# A nanobody against a bacterial nucleoside deaminase, mutation by mutation

The target was a bacterial nucleoside deaminase, or possibly one domain of it: MKRSTEFNNFFMEEALKQAQLALDENEIPVGAIIVNRITNKVIAKAHNIVEKTKNPILHAEIVAINQSCQILSSKNLSDCDMYVTLEPCVIVKAVKLCYSKECTNGVIQFL

The starting binder was a nanobody (VHH) of 113 residues: QVQLQESGGGLVQAGGSLRLSCAASGNIDDLYIMGWYRQAPGKEREFVAAIDDDGRTPYADSVKGRFTISRDNAKNTVYLQMNSLKPEDTAVYYCASLDDDYWGQGTQVTVSS

A model of the two together, with the target as the first chain:
């Protein structure tokens, strides 16, 4: 199921709003959102909270995944896409190993 | 503690126009992304249009160019202007929050040929 360029840009801008929140909190400005691919509902919105929590793994991607799993009561995100404002890092590569997905311009499609 | 109330539905001939309204009340401070969904008989509910707090407006391909979503923040109301209506647009239209789990009760739009 392919999402149009317009929708990808819309959701990436929502992720950028999350990145701005991180910047306002003196964090590295990374934001992420997780969206249901079918309904276009936003499941989770998150940003970096590493400095705030003094927890080095609480990057935007991890926070968004954790929130989504709790909201959905499931470890299965196969119906979701994640929009992240920064290019893949080590943490995003670890997510790739745990979920089958494609990554294009900060969009991670969980399979 | 958010209520969404749709209005403006009805019966219209093909090629005609309708304007739907969605008034939001209650604890509405965190309603950043609002939108419209529709459900035709025997079909799944589908996305129609959304508007965020910056005024960005994504549309479903089937309505692009014919429908316009807008927002009046002073009235806490979201509108859907529907032009060039087709029988295929016949559905119950729901106002919804895209970033929360709030739904209106729905308003019927029927487009006759």
């Amino acid at each position: 199921m392919k999402r149009s360029t317009e929708f990808n840009n819309f959701f990436m801008e929502e992720a950028l709003k999350q990145a701005q929140l991180a910047l306002d909190e003196n964090e590295i400005p990374v934001g992420a959102i997780i969206v249901n691919r079918i309904t276009n509902k936003v499941i989770a919105k998150a940003h970096n909270i590493v400095e705030k929590t003094k927890n080095p793994i609480l990057h935007a991607e991890i926070v968004a995944i954790n929130q989504s799993c709790q909201i959905l009561s499931s470890k299965n995100l196969s119906d979701c896409d994640m929009y992240v404002t920064l290019e893949p890092c080590v943490i995003v590569k670890a997510v790739k190993l745990c979920y089958s997905k494609e990554c294009t311009n900060g969009v991670i499609q969980f399979l | 503690q958010v209520q969404l109330q749709e209005s403006g539905g009805g019966l219209v001939q093909a090629g005609g126009s309708l304007r739907l309204s969605c008034a939001a009340s209650g604890n509405i401070d965190d309603l950043y992304i609002m939108g419209w969904y529709r459900q035709a008989p025997g079909k799944e509910r589908e996305f129609v249009a959304a508007i965020d707090d910056d005024g960005r407006t994504p549309y479903a391909d089937s309505v692009k160019g014919r429908f316009t979503i807008s927002r009046d923040n002073a009235k806490n109301t979201v509108y859907l202007q529907m032009n060039s209506l087709k029988p295929e647009d016949t559905a119950v239209y729901y106002c919804a929050s895209l970033d929360d789990d709030y739904w209106g009760q729905g308003t019927q739009v029927t487009v006759s040929s």

Residues are numbered sequentially along each chain, not by an antibody scheme. Binding was never measured, and every structure and outcome here came from a structure prediction model.

The site on the target had a helical part, where Phe7, Phe10 and Phe11 formed a hydrophobic patch bordered by Glu6, Glu13, Glu14 and Lys17. Alongside lay a loop of Thr39, Asn40, Lys41 and Val42, followed by Lys45 on a strand. The nanobody met the helical part mainly with its CDR1 and CDR2 loops, and the loop and strand with CDR3. Framework residues contributed on both sides.

## Round 1: Tyr32 to Asp

Changing Tyr32 to Asp in the binder's CDR1 gave a predicted gain. The tyrosine had only grazed target Lys45, whereas the aspartate sat near the similarly charged target Glu14. Binder Asp53 meanwhile lost both its unfavorable proximity to Glu14 and its salt bridge with target Lys17. These mixed changes did not explain the gain. Asp32 was carried forward.

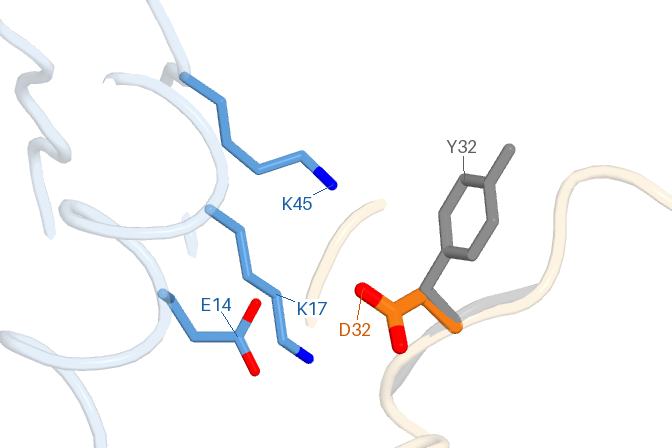
Tyr32 to Asp, with the old side chain in gray, the new one in orange, and target Glu14, Lys17 and Lys45 in blue. Throughout, dashed lines are the polar contacts of just the one model drawn; the text follows the consensus of the predictions, so the two can differ.

## Round 2: Ile33 to Thr and Asp52 to Glu

Ile33 to Thr in CDR1, together with Asp52 to Glu in CDR2, was strongly disfavored by the calculation. Ile33 had rested against target Phe10 and Glu14. Asp52 had also touched Phe10, pairing with target Lys17 while lying close to Glu14.

The variant could not be placed reliably on the target. Threonine may have offered too little hydrophobic surface, or the longer glutamate may have pushed its charge toward Glu14. Neither mutation was kept.

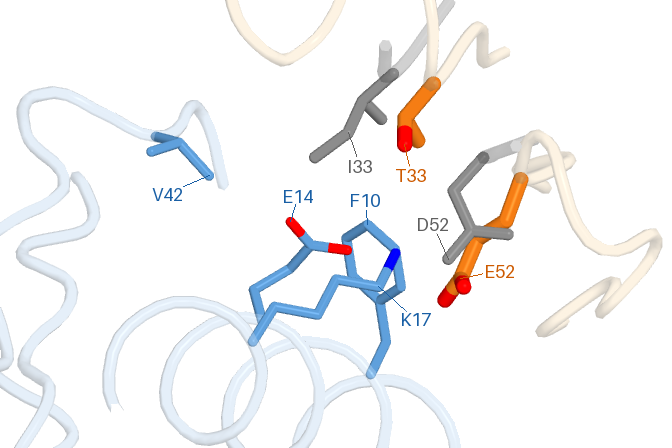
Ile33 to Thr and Asp52 to Glu, with target Phe10, Glu14, Lys17 and Val42.

## Round 3: Ser97 to Asn and Asp99 to Lys

In CDR3, Ser97 to Asn and Asp99 to Lys produced a large predicted loss and were discarded. Ser97 had hydrogen-bonded through its backbone to target Lys41, while Asp99 had leaned on target Val42 and formed a salt bridge with target Lys45. No dependable arrangement emerged for the variant. Reversing the charge opposite Lys45 was a plausible cause, although the asparagine could have contributed.

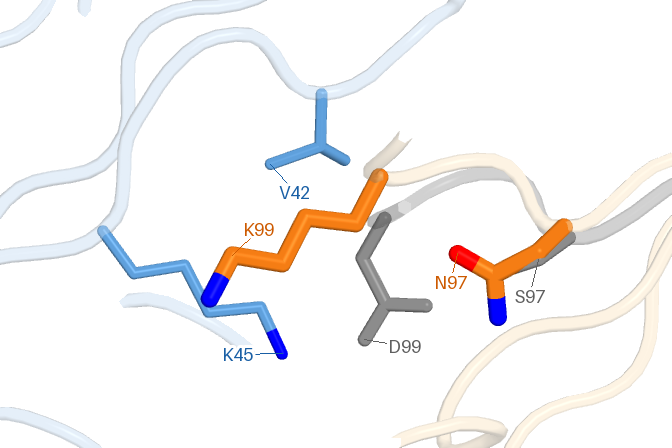
Ser97 to Asn and Asp99 to Lys, with target Val42 and Lys45.

## Round 4: Asp54 to Glu

Asp54 to Glu in CDR2 left the prediction essentially unchanged. The aspartate's salt bridge with target Lys17 became a simple packing contact, while binder Asp53 regained its bridge to that lysine and binder Pro58 came against target Glu6. One acidic neighbor appeared to stand in for another. The best design so far retained Asp54.

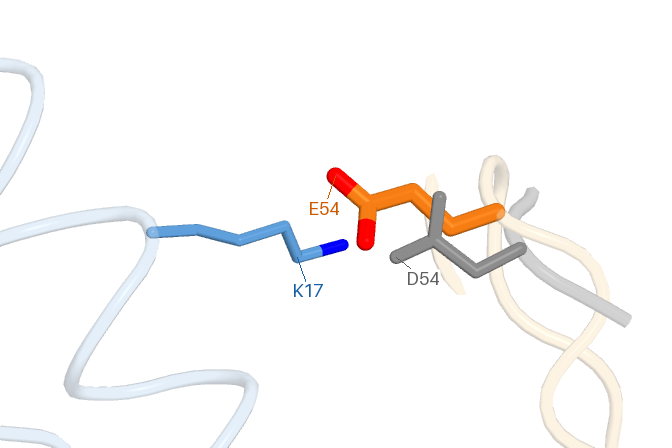
Asp54 to Glu beside target Lys17.

## Round 5: Asp52 to Asn and Asp100 to Asn

The calculation favored the combination of Asp52 to Asn in CDR2 and Asp100 to Asn in CDR3. Asn52 stayed against target Phe10 and hydrogen-bonded to target Glu14, where the aspartate had set one negative charge beside another. Asn100 preserved the backbone hydrogen bond to target Lys41. Elsewhere, binder Pro58 gained contact with target Glu6, and binder Asp54 came near the like charges of target Glu13 and Glu14.

Asparagine is about the size of aspartate but is neutral and can donate a hydrogen bond, which suits an acidic neighbor. That offered a possible explanation at position 52, but neither mutation was tested alone. Both were carried forward.

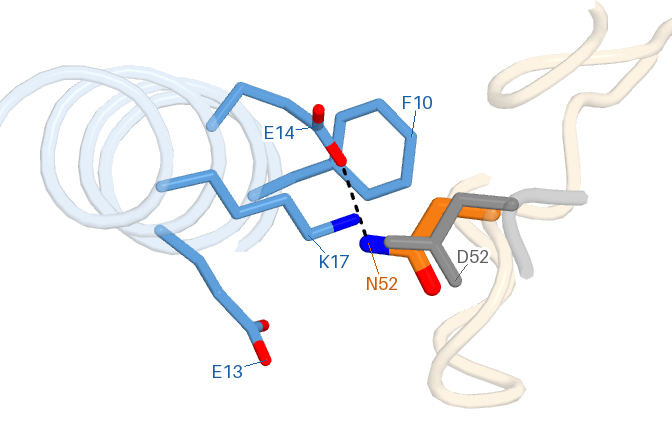
Asp52 to Asn, with target Phe10, Glu13, Glu14 and Lys17.

## Round 6: Pro58 to Ser

Pro58 to Ser in CDR2 brought a large predicted loss. The proline ring had lain against target Glu6, Phe7 and Phe10, and with serine the model found no convincing placement for the binder. A small polar side chain was probably a poor partner for the aromatic patch, and losing proline's rigidity may also have mattered. The mutation was dropped.

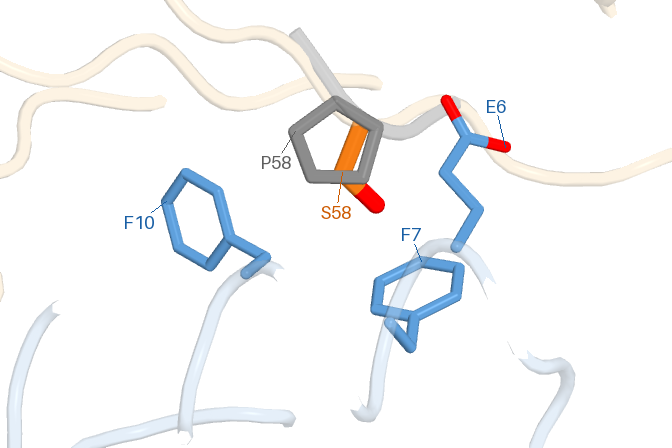
Pro58 to Ser, with the variant laid onto the earlier design's pose beside target Glu6, Phe7 and Phe10.

## Round 7: Pro58 to Leu

At the same position, Pro58 to Leu was favored by the calculation. Leucine maintained the contacts with target Glu6, Phe7 and Phe10 and also reached Phe11. Binder Asp53 recovered its salt bridge with target Lys17, and binder Asp54 no longer sat close to target Glu13 and Glu14.

Proline's rigidity was evidently dispensable. Taken with the serine result, this suggested that what mattered was nonpolar surface that fitted the patch. Leu58 joined the best design so far.

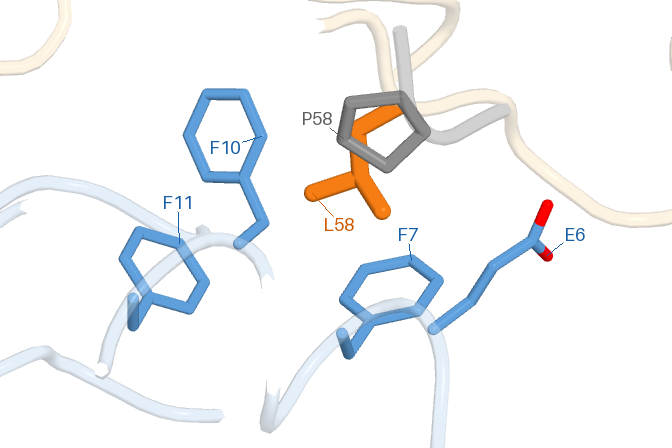
Pro58 to Leu, with target Glu6, Phe7, Phe10 and Phe11.

## Round 8: Asp54 to Glu and Leu58 to Tyr

Pairing Asp54 to Glu with Leu58 to Tyr in CDR2 led to a large predicted loss, and both were set aside. Tyr58 touched target Glu6, Phe7 and Phe10 but missed Phe11, and the binder's framework residue Phe47 lost contact with Phe7. Glu54 touched target Lys17 without a salt bridge and lay near the negative charge of target Glu13.

Because Asp54 to Glu had been neutral on an earlier design, suspicion fell mainly on the tyrosine, whose rigid ring and hydroxyl may have fitted the patch poorly.

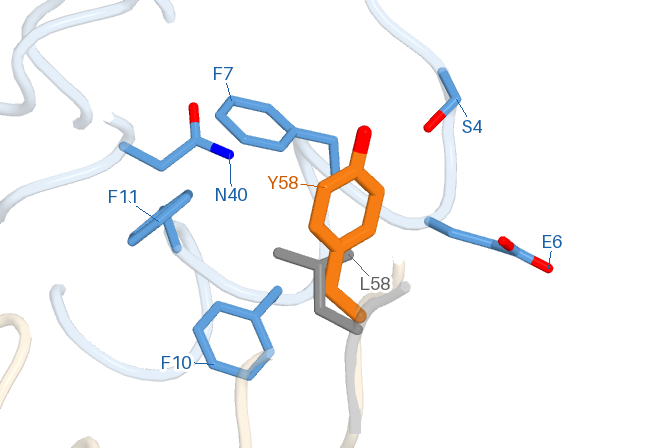
Leu58 to Tyr, with target residues including Glu6, Phe7, Phe10, Phe11 and Asn40.

## Round 9: Ile28 to Thr and Asp54 to Ser

Ile28 to Thr in CDR1 and Asp54 to Ser in CDR2 made no appreciable difference to the prediction. Position 28 had no persistent contact with the target in either form. Ser54 exchanged the salt bridge with target Lys17 for a hydrogen bond to target Glu13, and binder Asn52 also bonded to Glu13. The new hydrogen bonds may have offset the lost charge pair. Neither mutation was adopted.

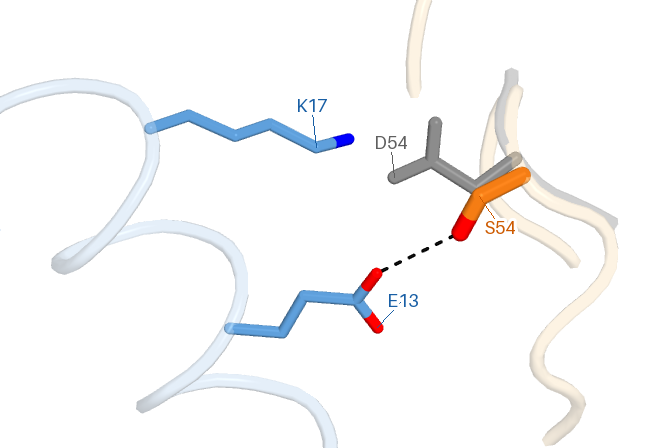
Asp54 to Ser, with target Glu13 and Lys17.

## Round 10: Leu98 to Trp

Leu98 to Trp in CDR3 was heavily disfavored by the calculation. Leucine had rested on target Asn40 and shared a backbone-to-backbone hydrogen bond with target Val42. Tryptophan preserved these and also reached target Phe10, Phe11 and Lys41, while binder Asp32 gained a salt bridge with target Lys45.

However, binder Phe47, Leu58 and Asp99 lost their contacts with target Asn40, Phe11 and Val42, respectively. The bulky indole seemed to make its own contacts at the expense of its neighbors' fit. Leu98 stayed.

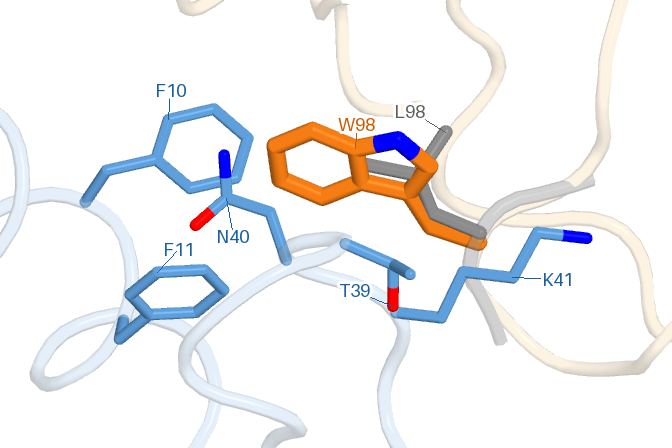
Leu98 to Trp, with target Phe10, Phe11, Thr39, Asn40 and Lys41.

## Round 11: Ile28 to Thr

On its own, Ile28 to Thr was neutral in the calculation and was not kept. Neither side chain engaged the target consistently, so making this CDR1 position more polar presumably had little bearing on the interface. The result also suggested that round 9 had not concealed opposing effects of its two mutations.

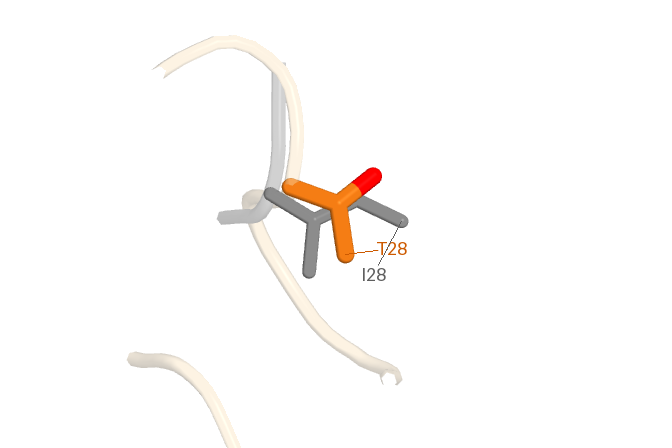
Ile28 to Thr, with no target residue close enough to be drawn.

## Round 12: Asp30 to Ser

Asp30 to Ser, also in CDR1, yielded neither a predicted gain nor a loss. Both residues lacked a lasting partner on the target, which probably explained why removing the charge mattered so little. Asp30 remained.

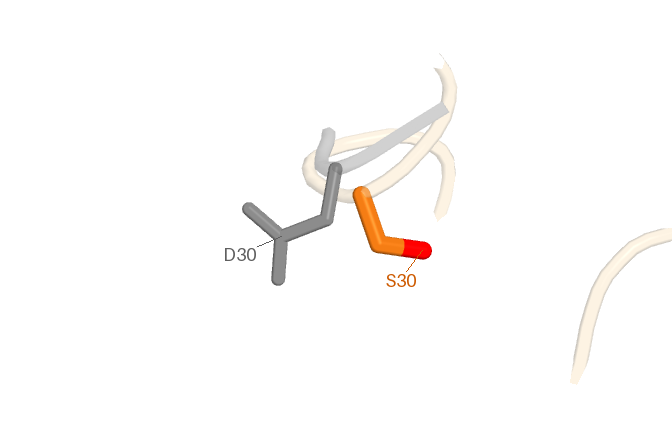
Asp30 to Ser, with no target residue near enough to appear.

## Round 13: Leu58 to Phe

Leu58 to Phe in CDR2 was disfavored by the calculation. Like leucine, phenylalanine contacted target Glu6, Phe7, Phe10 and Phe11, and it added Asn40. In the binder's framework, though, Phe47 parted from target Phe7 and Trp103 from target Lys41.

Reaching Phe11 was therefore not sufficient. Phe47 had lost the same contact in the tyrosine variant, suggesting that an aromatic ring at position 58 crowded the neighboring packing. Leu58 was retained.

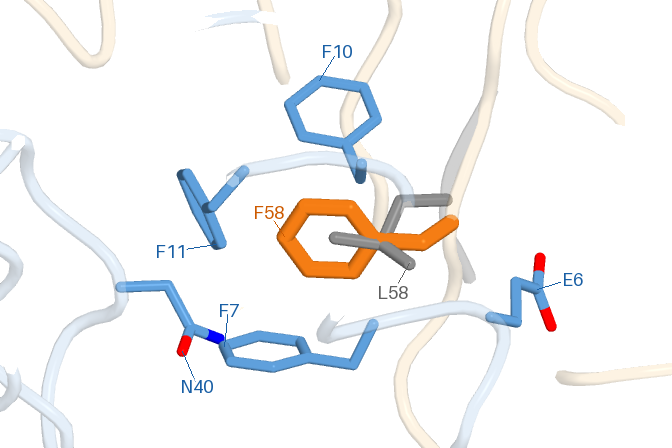
Leu58 to Phe, with target Glu6, Phe7, Phe10, Phe11 and Asn40.

## Round 14: Leu98 to Tyr and Asp101 to Leu

With Leu98 to Tyr and Asp101 to Leu in CDR3, the predicted loss was large. Leu98 had engaged target Asn40 and Val42, while Asp101 had only brushed target Lys41. Neither replacement held a stable contact, and the binder shifted on the target. Its Asn52 and Arg56 came away from target Phe10, and its Leu58 from target Phe11.

As in round 10, a large aromatic residue at position 98 may have been hard to accommodate, though a role for Leu101 could not be excluded. Both mutations were rejected.

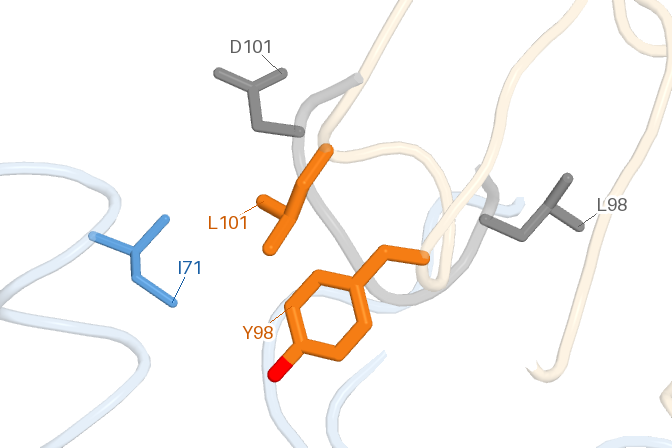
Leu98 to Tyr and Asp101 to Leu, with the old binder laid onto the new pose and target Ile71 drawn.

## Round 15: Ala50 to Asp

Ala50 to Asp in CDR2 was sharply disfavored by the calculation. Alanine had made only glancing contact with target Phe10, yet the variant had no reliable position on the target. The aspartate probably forced a charge against the hydrophobic patch, where shedding water would be costly. Ala50 was left in place.

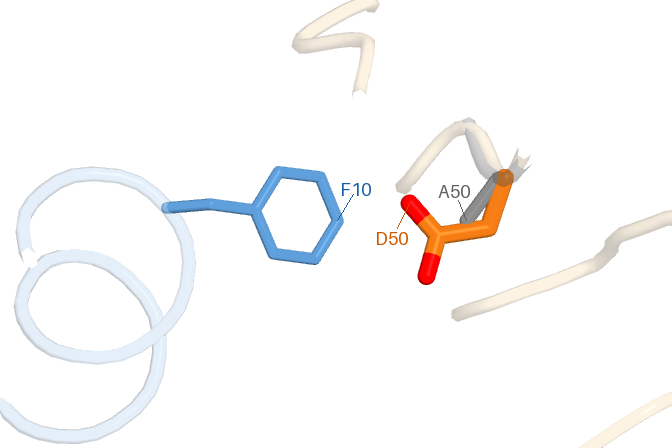
Ala50 to Asp, with the variant laid onto the earlier design's pose beside target Phe10.

## Round 16: Leu58 to Ile and Tyr59 to Leu

Leu58 to Ile and Tyr59 to Leu in CDR2 came out about level with the best design so far. Isoleucine covered target Glu6, Phe7, Phe10 and Phe11 as leucine had, consistent with a preference for aliphatic side chains of this size. Position 59 stayed peripheral, skimming Phe7 before and both Glu6 and Phe7 afterward. Binder Trp103 lost contact with target Lys41. Neither mutation was carried forward.

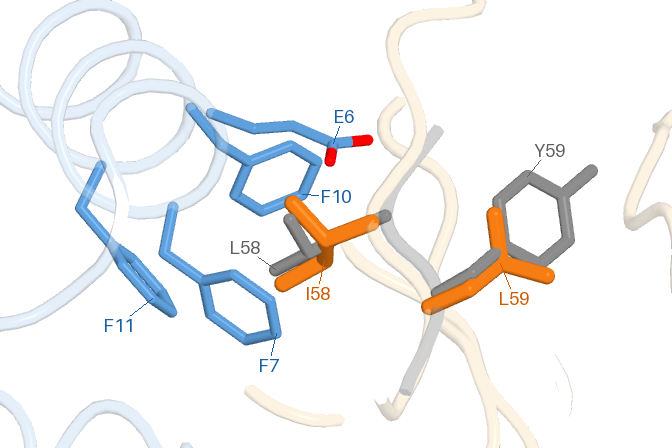
Leu58 to Ile and Tyr59 to Leu, with target Glu6, Phe7, Phe10 and Phe11.

## The resulting design

The best design overall was the one from round 7: QVQLQESGGGLVQAGGSLRLSCAASGNIDDLDIMGWYRQAPGKEREFVAAINDDGRTLYADSVKGRFTISRDNAKNTVYLQMNSLKPEDTAVYYCASLDNDYWGQGTQVTVSS

It carried Tyr32 to Asp, Asp52 to Asn, Pro58 to Leu and Asp100 to Asn. Together they gave a large predicted gain over the start, with moderate confidence in the modelled interface.

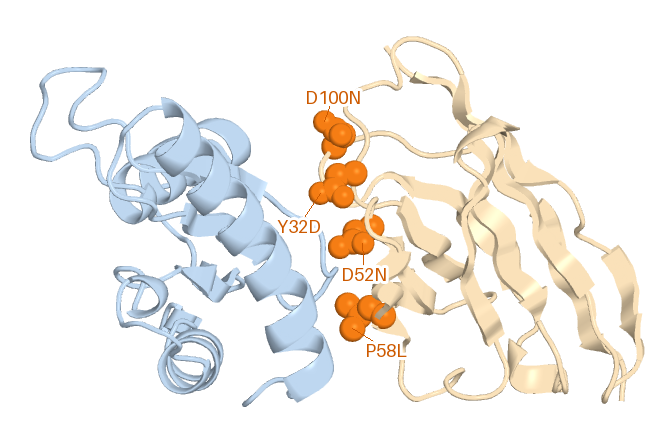
The final complex, with the target in pale blue, the binder in pale orange and the side chains that differ from the start as orange spheres.

## What this target wants from a binder

The predictions favored closely fitted nonpolar cover for target Phe7, Phe10 and Phe11, supplied by binder Ile33, Phe47 and Leu58, with the small Ala50 alongside. Position 58 did best with a medium aliphatic side chain: leucine, or apparently isoleucine.

Around that patch, the favored design placed a neutral hydrogen-bond donor, Asn52, opposite target Glu14. Its Asp32, Asp53 and Asp54 paired with target Lys17, its Arg56 with target Glu13, and its Lys64 with target Glu6. Binder position 54 tolerated glutamate or serine, and the changes at 28 and 30 mattered little.

Along the target's loop, binder Ser97, Leu98 and Asn100 supplied backbone hydrogen bonds, supported by framework Tyr37 and Trp103. The calculation preferred to keep leucine at 98 and an acidic residue at 99, facing target Lys45.

The predictions argued against aromatic side chains at binder positions 58 and 98, serine at 58 and aspartate at 50. Threonine at 33, glutamate at 52, asparagine at 97, lysine at 99 and leucine at 101 were also suspect, though each was tried only in a disfavored pair. Overall, added contacts were favored when they left the surrounding packing intact.